User: The target is an SRPBCC domain-containing protein from Actinomycetes: MAGRYELALASEAATVTAELLLPGVPPGRALAAFTDPEIVRSWWTAELTVHLVPGGEYLARFPALGQTMIGVVEQYEPGRLLAFTWGWSHQPEAAGRYGVTVSAEPAASGEGPGTRLEVVHAPRAGAEIAPDDPAPGEHLAGWEHFLPRMAASLTAC
The starting design is an 89-residue minibinder: SKEMEELEKEFRKLAKKLLEVVRELHKEVDESGDPEFTKEFDVLLLRFHVIVEFVPEDPEEAKSQIAQGKELLAKVEELLEKVKRKRYQ

Co-folded model of the target and the binder:
């Protein structure tokens, strides 16, 4: 049974921002949705391999495609912050043009204590991004589809 | 090269069209509430991500990716018609 949550998504200037309010979900569990392979499998339908230190791997394999989202962890603060770079295994020359930052903080709602979770998928500093680059649109389409699954999974029961 | 410049233009036009139709399809699938349409959409959405993230620098690989994108567009449009037919009959 899916729980209650709020989700707002926006895309501006090659940046996709998602903000979620997750009642009943502690910040550590909310951030674990991006670091715990069991949780990632349930909402992203991906097999995560991760080493949570700066420079560590962040690899999300999508079996349905036979492709891997390849990333490098840039920052990790348990229960608060995860940042990693974004690329695809079939196009390693384009890896690292974009990065994802996930931040979690305690938040109260009308339904009690929970977490405000923010996902920012943006160009990395110094990346050359064409004005009509199609990647931000597909980033938006992906987060629009998968983040509701994540939120429902986290807030259920 | 001039060949790669033309391929990149074709790719970006295709990617723009794909995004437009994928977003329309997503809306229709969500509103349908039909889990079988959702499963079909999941596969197409994942292929969309892989195809449009970046065009290869090798002209032959770029042509292959454009062809795959055209095939995907046809499949997305076909599913869109199927969903609309069921929703609006």
């Amino acid at each position: 049974m899916a729980g209650r949550y709020e989700l707002a998504l926006a895309s501006e200037a090659a940046t996709v921002t998602a903000e979620l309010l997750l009642p009943g979900v502690p910040p550590g569990r909310a951030l674990a949705a991006f670091t715990d392979p069991e949780i990632v499998r349930s909402w992203w339908t991906a097999e995560l391999t991760v080493h949570l230190v700066p420079g560590g791997e962040y690899l999300a394999r999508f079996p349905a495609l036979g492709q891997t989202m390849i990333g490098v962890v840039e920052q990790y603060e348990p229960g608060r912050l995860l940042a990693f770079t974004w690329g695809w295994s079939h196009q390693p020359e384009a890896a690292g043009r974009y990065g994802v930052t996930v931040s979690a903080e305690p938040a109260a709602s009308g339904e009690g204590p929970g977490t405000r979770l923010e996902v920012v998928h943006a160009p990395r500093a110094g990346a050359e991004i064409a004005p009509d680059d199609p990647a931000p649109g597909e980033h938006l389409a992906g987060w629009e589809h998968f983040l509701p699954r994540m939120a429902a999974s986290l807030t259920a029961c | 090269s001039k060949e790669m410049e033309e391929l990149e233009k074709e790719f970006r036009k295709l990617a723009k069209k794909l995004l437009e139709v994928v977003r329309e399809l997503h809306k229709e699938v969500d509103e349908s509430g039909d889990p079988e349409f959702t499963k079909e959409f999941d596969v197409l959405l994942l292929r969309f991500h892989v195809i449009v993230e970046f065009v290869p620098e090798d002209p032959e690989e770029a042509k292959s990716q454009i062809a795959q994108g055209k095939e995907l567009l046809a499949k997305v449009e076909e599913l869109l018609e199927k969903v609309k037919r069921k929703r609006y009959q």
How does it sit?

Advisor: All structures and outcomes here are computed from modelled complexes, not measured. The binder's first helix lies along the target's Asp132 to His145 stretch. Its second helix meets that stretch too, along with target Phe62, Leu65 and Trp88, and the following loop reaches target Gln91.

User: Does D30N, in helix 1, cost any binding?

Advisor: No, predicted binding holds. Neither Asp nor Asn keeps steady contact with the target, so the charge seems unimportant here. The parent sequence stays.

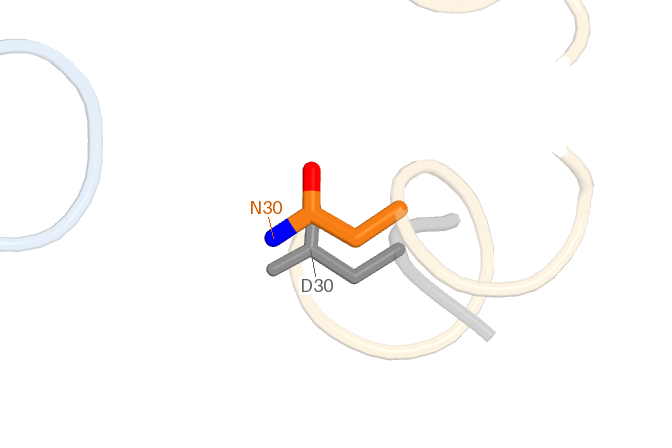
D30N, with no target residue close enough to draw; close-ups show old side chains gray, new ones orange and target residues blue. Throughout, dashed lines are the polar contacts of just the one model drawn; some don't hold up in repeat predictions, and the text doesn't count them.

User: Does K39E, in helix 2, improve affinity?

Advisor: No, predicted affinity is steady. Neither side chain engages the target, which probably explains why reversing the charge matters little. The swap is not kept.

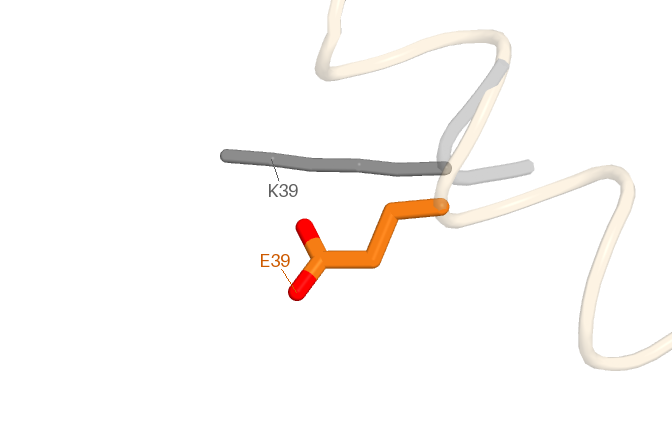
K39E, with no target residue close enough to draw.

User: With H49R in helix 2 as the only difference, would binding stay the same?

Advisor: No, predicted binding falls sharply, and no reliable pose emerges. Binder His49 rests against target Glu138, hydrogen-bonding to its side chain and backbone. Arginine could pair with glutamate, but is probably too long for this spot.

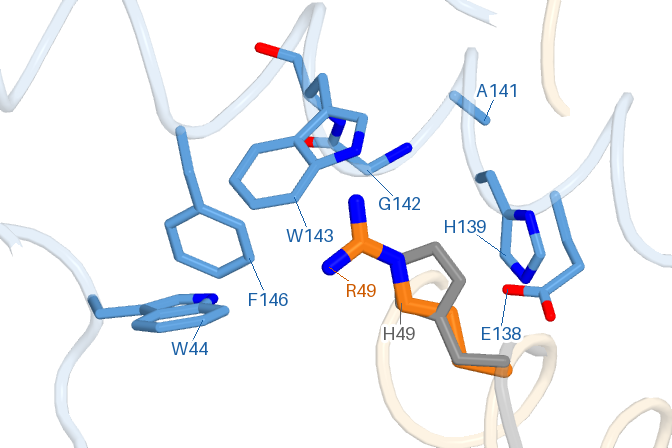
H49R on the parent's pose, near target Glu138, His139 and Trp143.

User: True or false: the helix 2 variant L46E and the parent sequence bind about equally.

Advisor: False; it is predicted to bind far worse, with no dependable placement. Binder Leu46 nestles against target Phe62, Leu65 and Phe146, an oily patch where burying a carboxylate is likely costly.

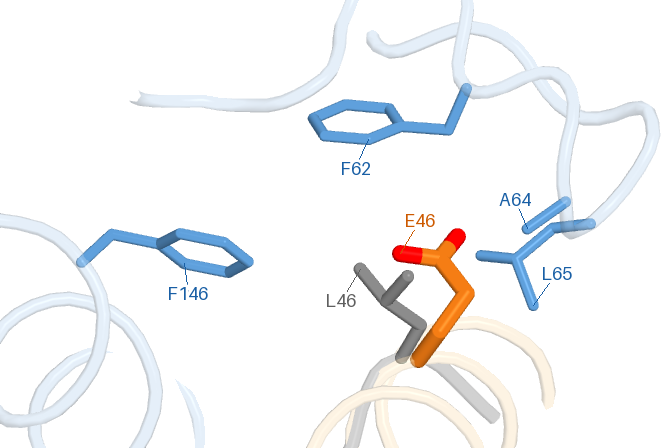
L46E on the parent's pose, near target Phe62, Leu65 and Phe146.

User: Does E53Q, in helix 2, raise, lower or preserve binding?

Advisor: It lowers predicted binding. Binder Glu53 touches target Trp88 and hydrogen-bonds to His139, though it lies near the like-charged Glu138. Glutamine keeps Trp88 and adds His90, but loses that bond, and binder Phe54 loses its backbone bond to target Gln91. Those losses seem to outweigh any relief from repulsion.

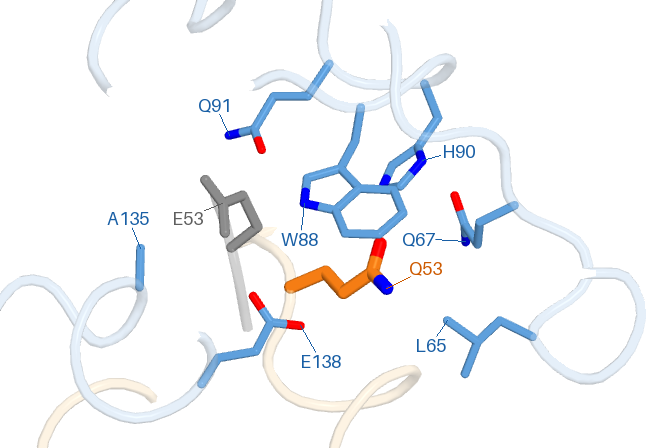
E53Q, near target Trp88, His90 and Glu138.

User: Is there a binding cost to L19F, in helix 1?

Advisor: Yes, a large predicted one, leaving the pose uncertain. Binder Leu19 sits against target Gly137. With no side chain there, the target's backbone comes close and may leave too little room for a ring.

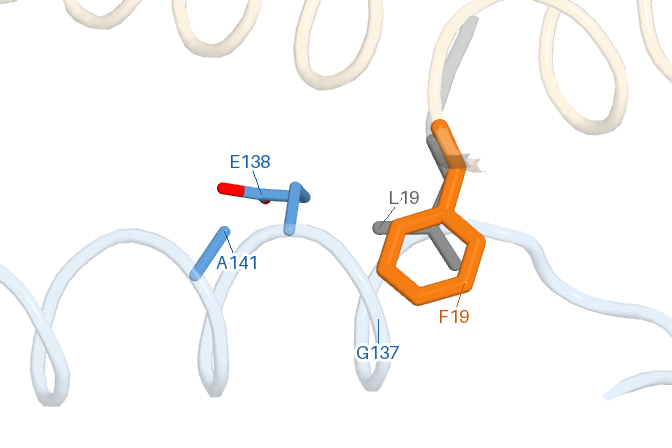
L19F on the parent's pose, near target Gly137, Glu138 and Ala141.

User: Does affinity improve with L45T, in helix 2?

Advisor: No, predicted affinity drops steeply, and the model finds no convincing complex. Binder Leu45 covers target Ala141 and His145. Threonine is shorter, more polar and less suited to helices, any of which could weaken that fit.

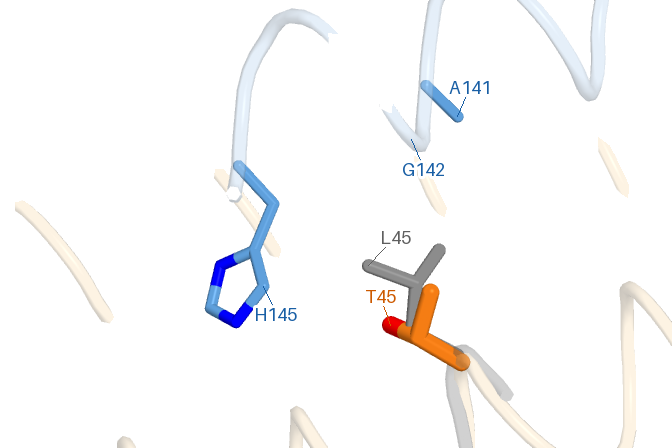
L45T on the parent's pose, near target Ala141, Gly142 and His145.

User: If only P56H, in the loop after helix 2, differed, would binding be unchanged?

Advisor: No, it is expected to decrease greatly, with no trustworthy pose. Binder Pro56 only grazes target Gln91 and Glu93, so contacts explain little. Proline's rigidity may hold the loop in shape.

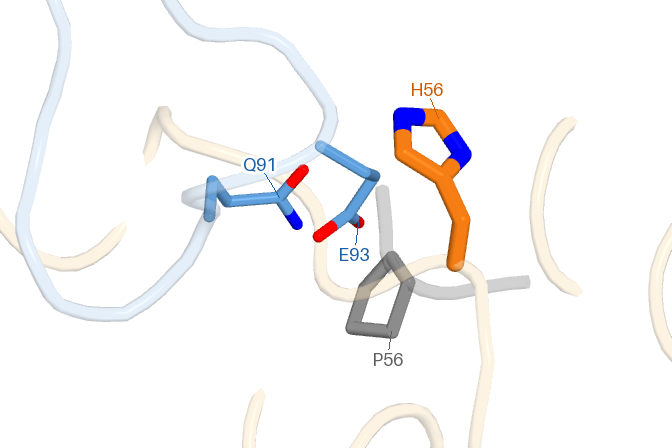
P56H, near target Gln91 and Glu93.

User: Claim: the helix 1 variant R23K binds about as well as the parent sequence. True or false?

Advisor: False; it is predicted to bind far better and becomes the parent sequence. Binder Arg23 forms a salt bridge with target Glu144, whereas lysine has no lasting contact. Elsewhere, binder Asp42 gains target Phe146, and binder Val52 gains target Pro134 and Ala135. Binder Glu53 escapes the repulsion from target Glu138, while binder Leu46 and Val50 leave target Leu65. The benefit may come from this resettling.

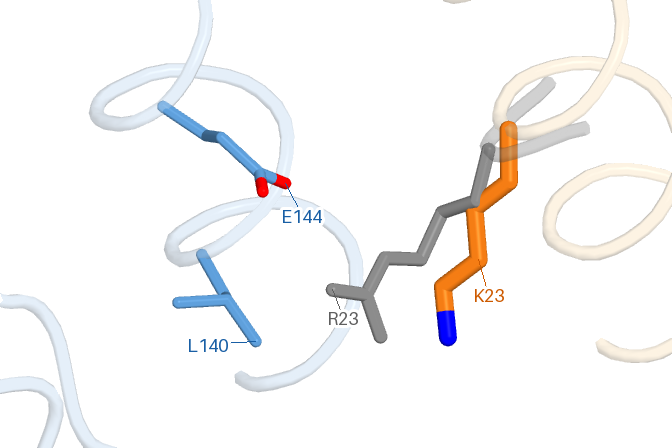
R23K, near target Leu140 and Glu144.

User: Does R12N, in helix 1, raise, lower or preserve binding?

Advisor: It lowers predicted binding greatly, and no reliable pose remains. Binder Arg12 lies against target Asp132 in a salt bridge. Short, neutral asparagine probably cannot replace that anchor.

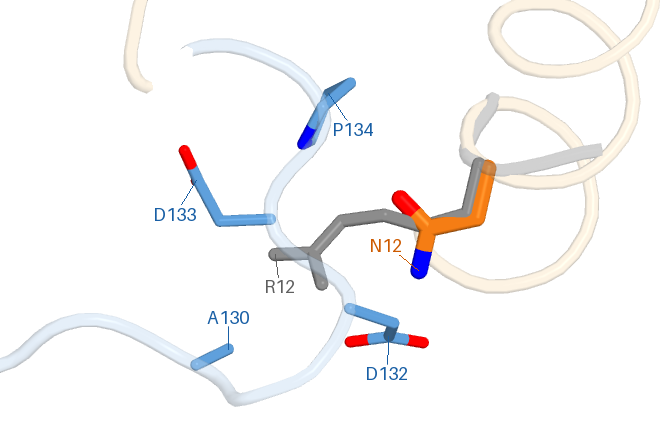
R12N on the parent's pose, near target Asp132, Asp133 and Pro134.

User: Does L18I, in helix 1, cost anything in binding?

Advisor: No, it brings a large predicted gain and joins Lys23 in the parent sequence. Neither side chain steadily touches the target, so isoleucine may act through the binder's own packing. Binder Val43 gains target Ala64, binder Leu46 regains target Leu65, and binder His49 trades a hydrogen bond with target Glu138 for one with His139. Binder His26 and Val50 lose hydrogen bonds to target His145 and His90, respectively.

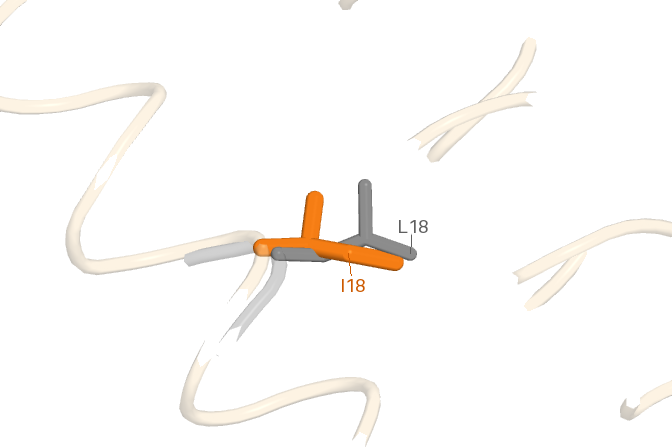
L18I, with no target residue close enough to draw.

User: Does K23R, in helix 1, improve affinity?

Advisor: No, predicted affinity is about level, so binder Lys23 stays. The restored arginine merely brushes target Leu140, without its old salt bridge. Lysine's earlier advantage apparently depends on context and fades once binder Ile18 is present.

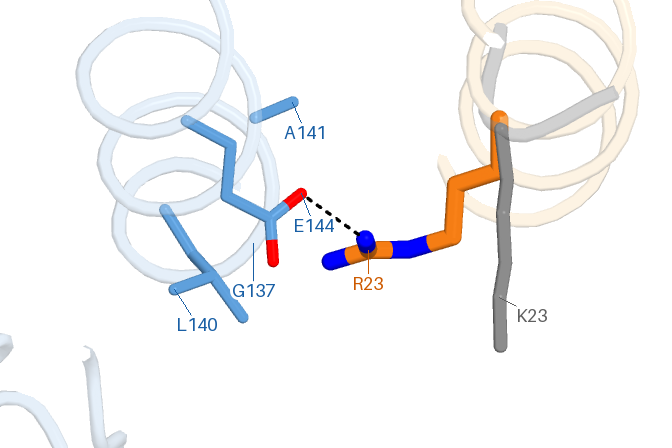
K23R, near target Leu140 and Glu144.

User: Would binding remain the same with V52K alone, in helix 2?

Advisor: No, predicted binding decreases sharply, without a credible pose. Binder Val52 fits against target Pro134, Ala135 and Glu138, and makes a backbone hydrogen bond with target Arg97. A long, charged side chain probably suits this snug site poorly.

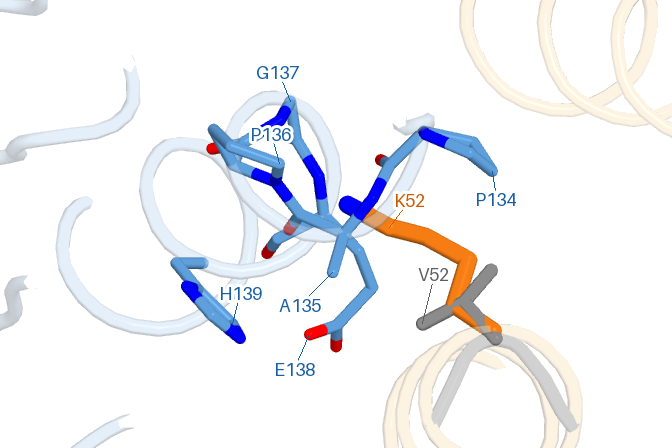
V52K on the parent's pose, near target Pro134, Ala135 and Glu138.

User: True or false: the helix 2 variant F48M matches the parent sequence in binding.

Advisor: False; its predicted binding is far worse. Methionine still touches target Glu138, as binder Phe48 does, but binder Phe11, Asp42 and Val43 lose target Pro134, Phe146 and Ala64, respectively. Binder Val50 recovers its bond to target His90, while binder Glu53 again nears target Glu138. The rigid ring may brace the wider interface.

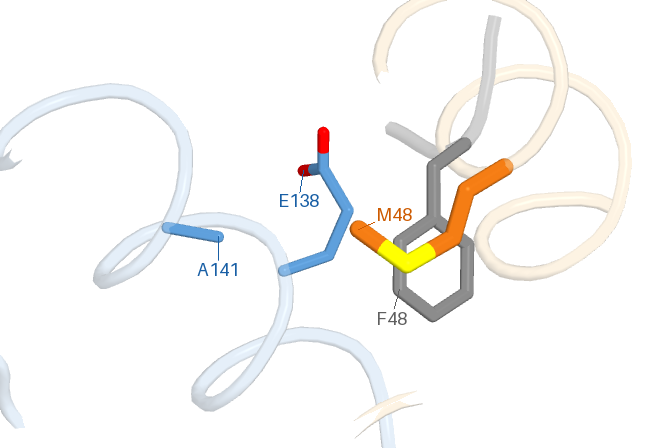
F48M, near target Glu138 and Ala141.

User: Is binding raised, lowered or preserved by E53K, in helix 2?

Advisor: It is greatly lowered in the prediction, with no dependable pose. Binder Glu53 now lies against target Trp88 and Tyr98, hydrogen-bonds to His139 and forms a salt bridge with Arg97. Lysine would likely repel that arginine. Together with E53Q, this suggests the site prefers an acid.

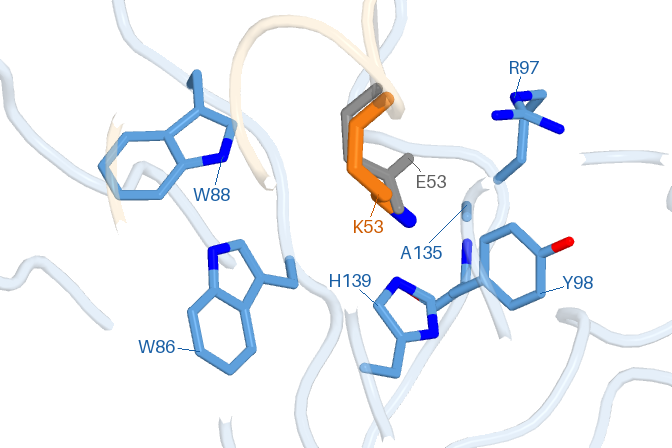
E53K on the parent's pose, near target Trp88, Arg97, Tyr98 and His139.

User: Do we give up any binding with L19N, in helix 1?

Advisor: Yes, much of the predicted binding is lost. Asparagine still meets target Gly137, as leucine does, but binder His49 loses its hold on target His139, and binder Val50 leaves target His90. Taken with L19F, the position seems to need both leucine's size and its nonpolar surface.

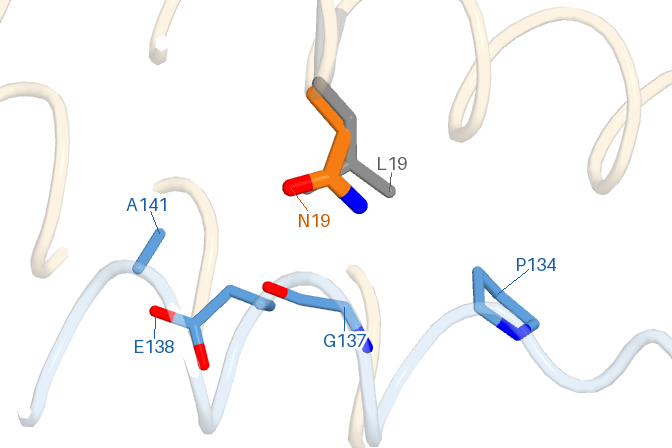
L19N, near target Pro134, Gly137 and Ala141.

User: Does V52D, in helix 2, improve affinity?

Advisor: No, predicted affinity drops heavily, and the pose is unresolved. Aspartate would put a charge where binder Val52 meets target Pro134 and Ala135, beside the acidic Glu138. Since lysine also fares badly, the site probably favors a compact, nonpolar residue.

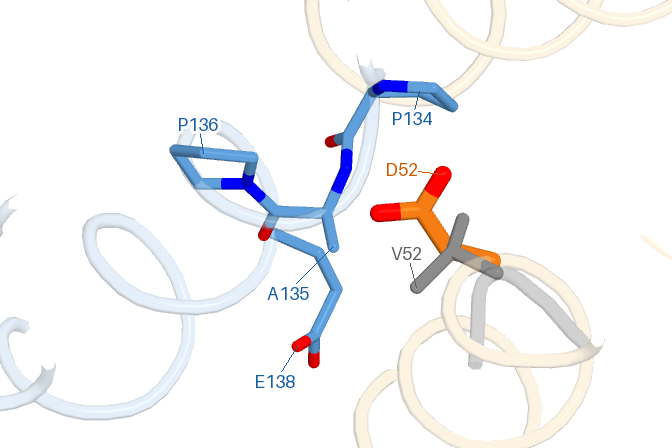
V52D on the parent's pose, near target Pro134, Ala135 and Glu138.

User: Which design comes out best?

Advisor: The one carrying L18I and R23K, which has a confidently modelled interface and far better predicted binding than the start: SKEMEELEKEFRKLAKKILEVVKELHKEVDESGDPEFTKEFDVLLLRFHVIVEFVPEDPEEAKSQIAQGKELLAKVEELLEKVKRKRYQ

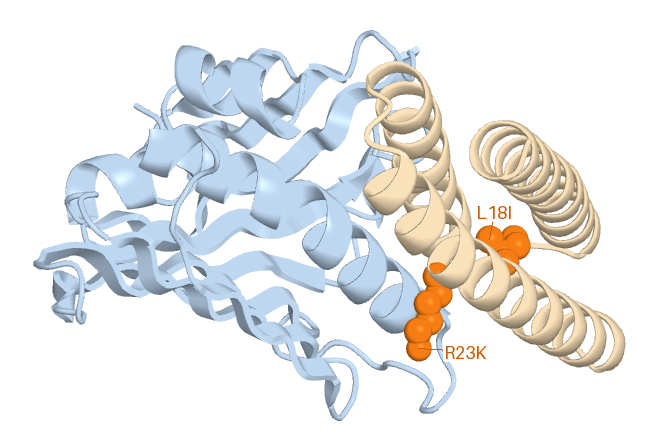
The final complex, with the target pale blue, the binder pale orange and the L18I and R23K side chains as orange spheres.

User: What does this target want from a binder?

Advisor: The predictions favor nonpolar side chains of the right size: binder Leu19 against target Gly137, Leu45 over target Ala141 and His145, Leu46 in the patch of target Phe62, Leu65 and Phe146, Phe48 on target Glu138, and Val52 beside target Pro134 and Ala135. The favored polar partners are binder Arg12 for target Asp132, His49 for target His139, and Glu53 for target Arg97 and His139.

Binder Ile18 and Pro56 seem to help indirectly. With Ile18 present, binder position 23 takes lysine or arginine, and positions 30 and 39 tolerate the swaps tried. The predictions argue against charged or polar replacements at the nonpolar sites, bulkier residues at binder positions 19 and 49, and removing the charge at 12 or 53.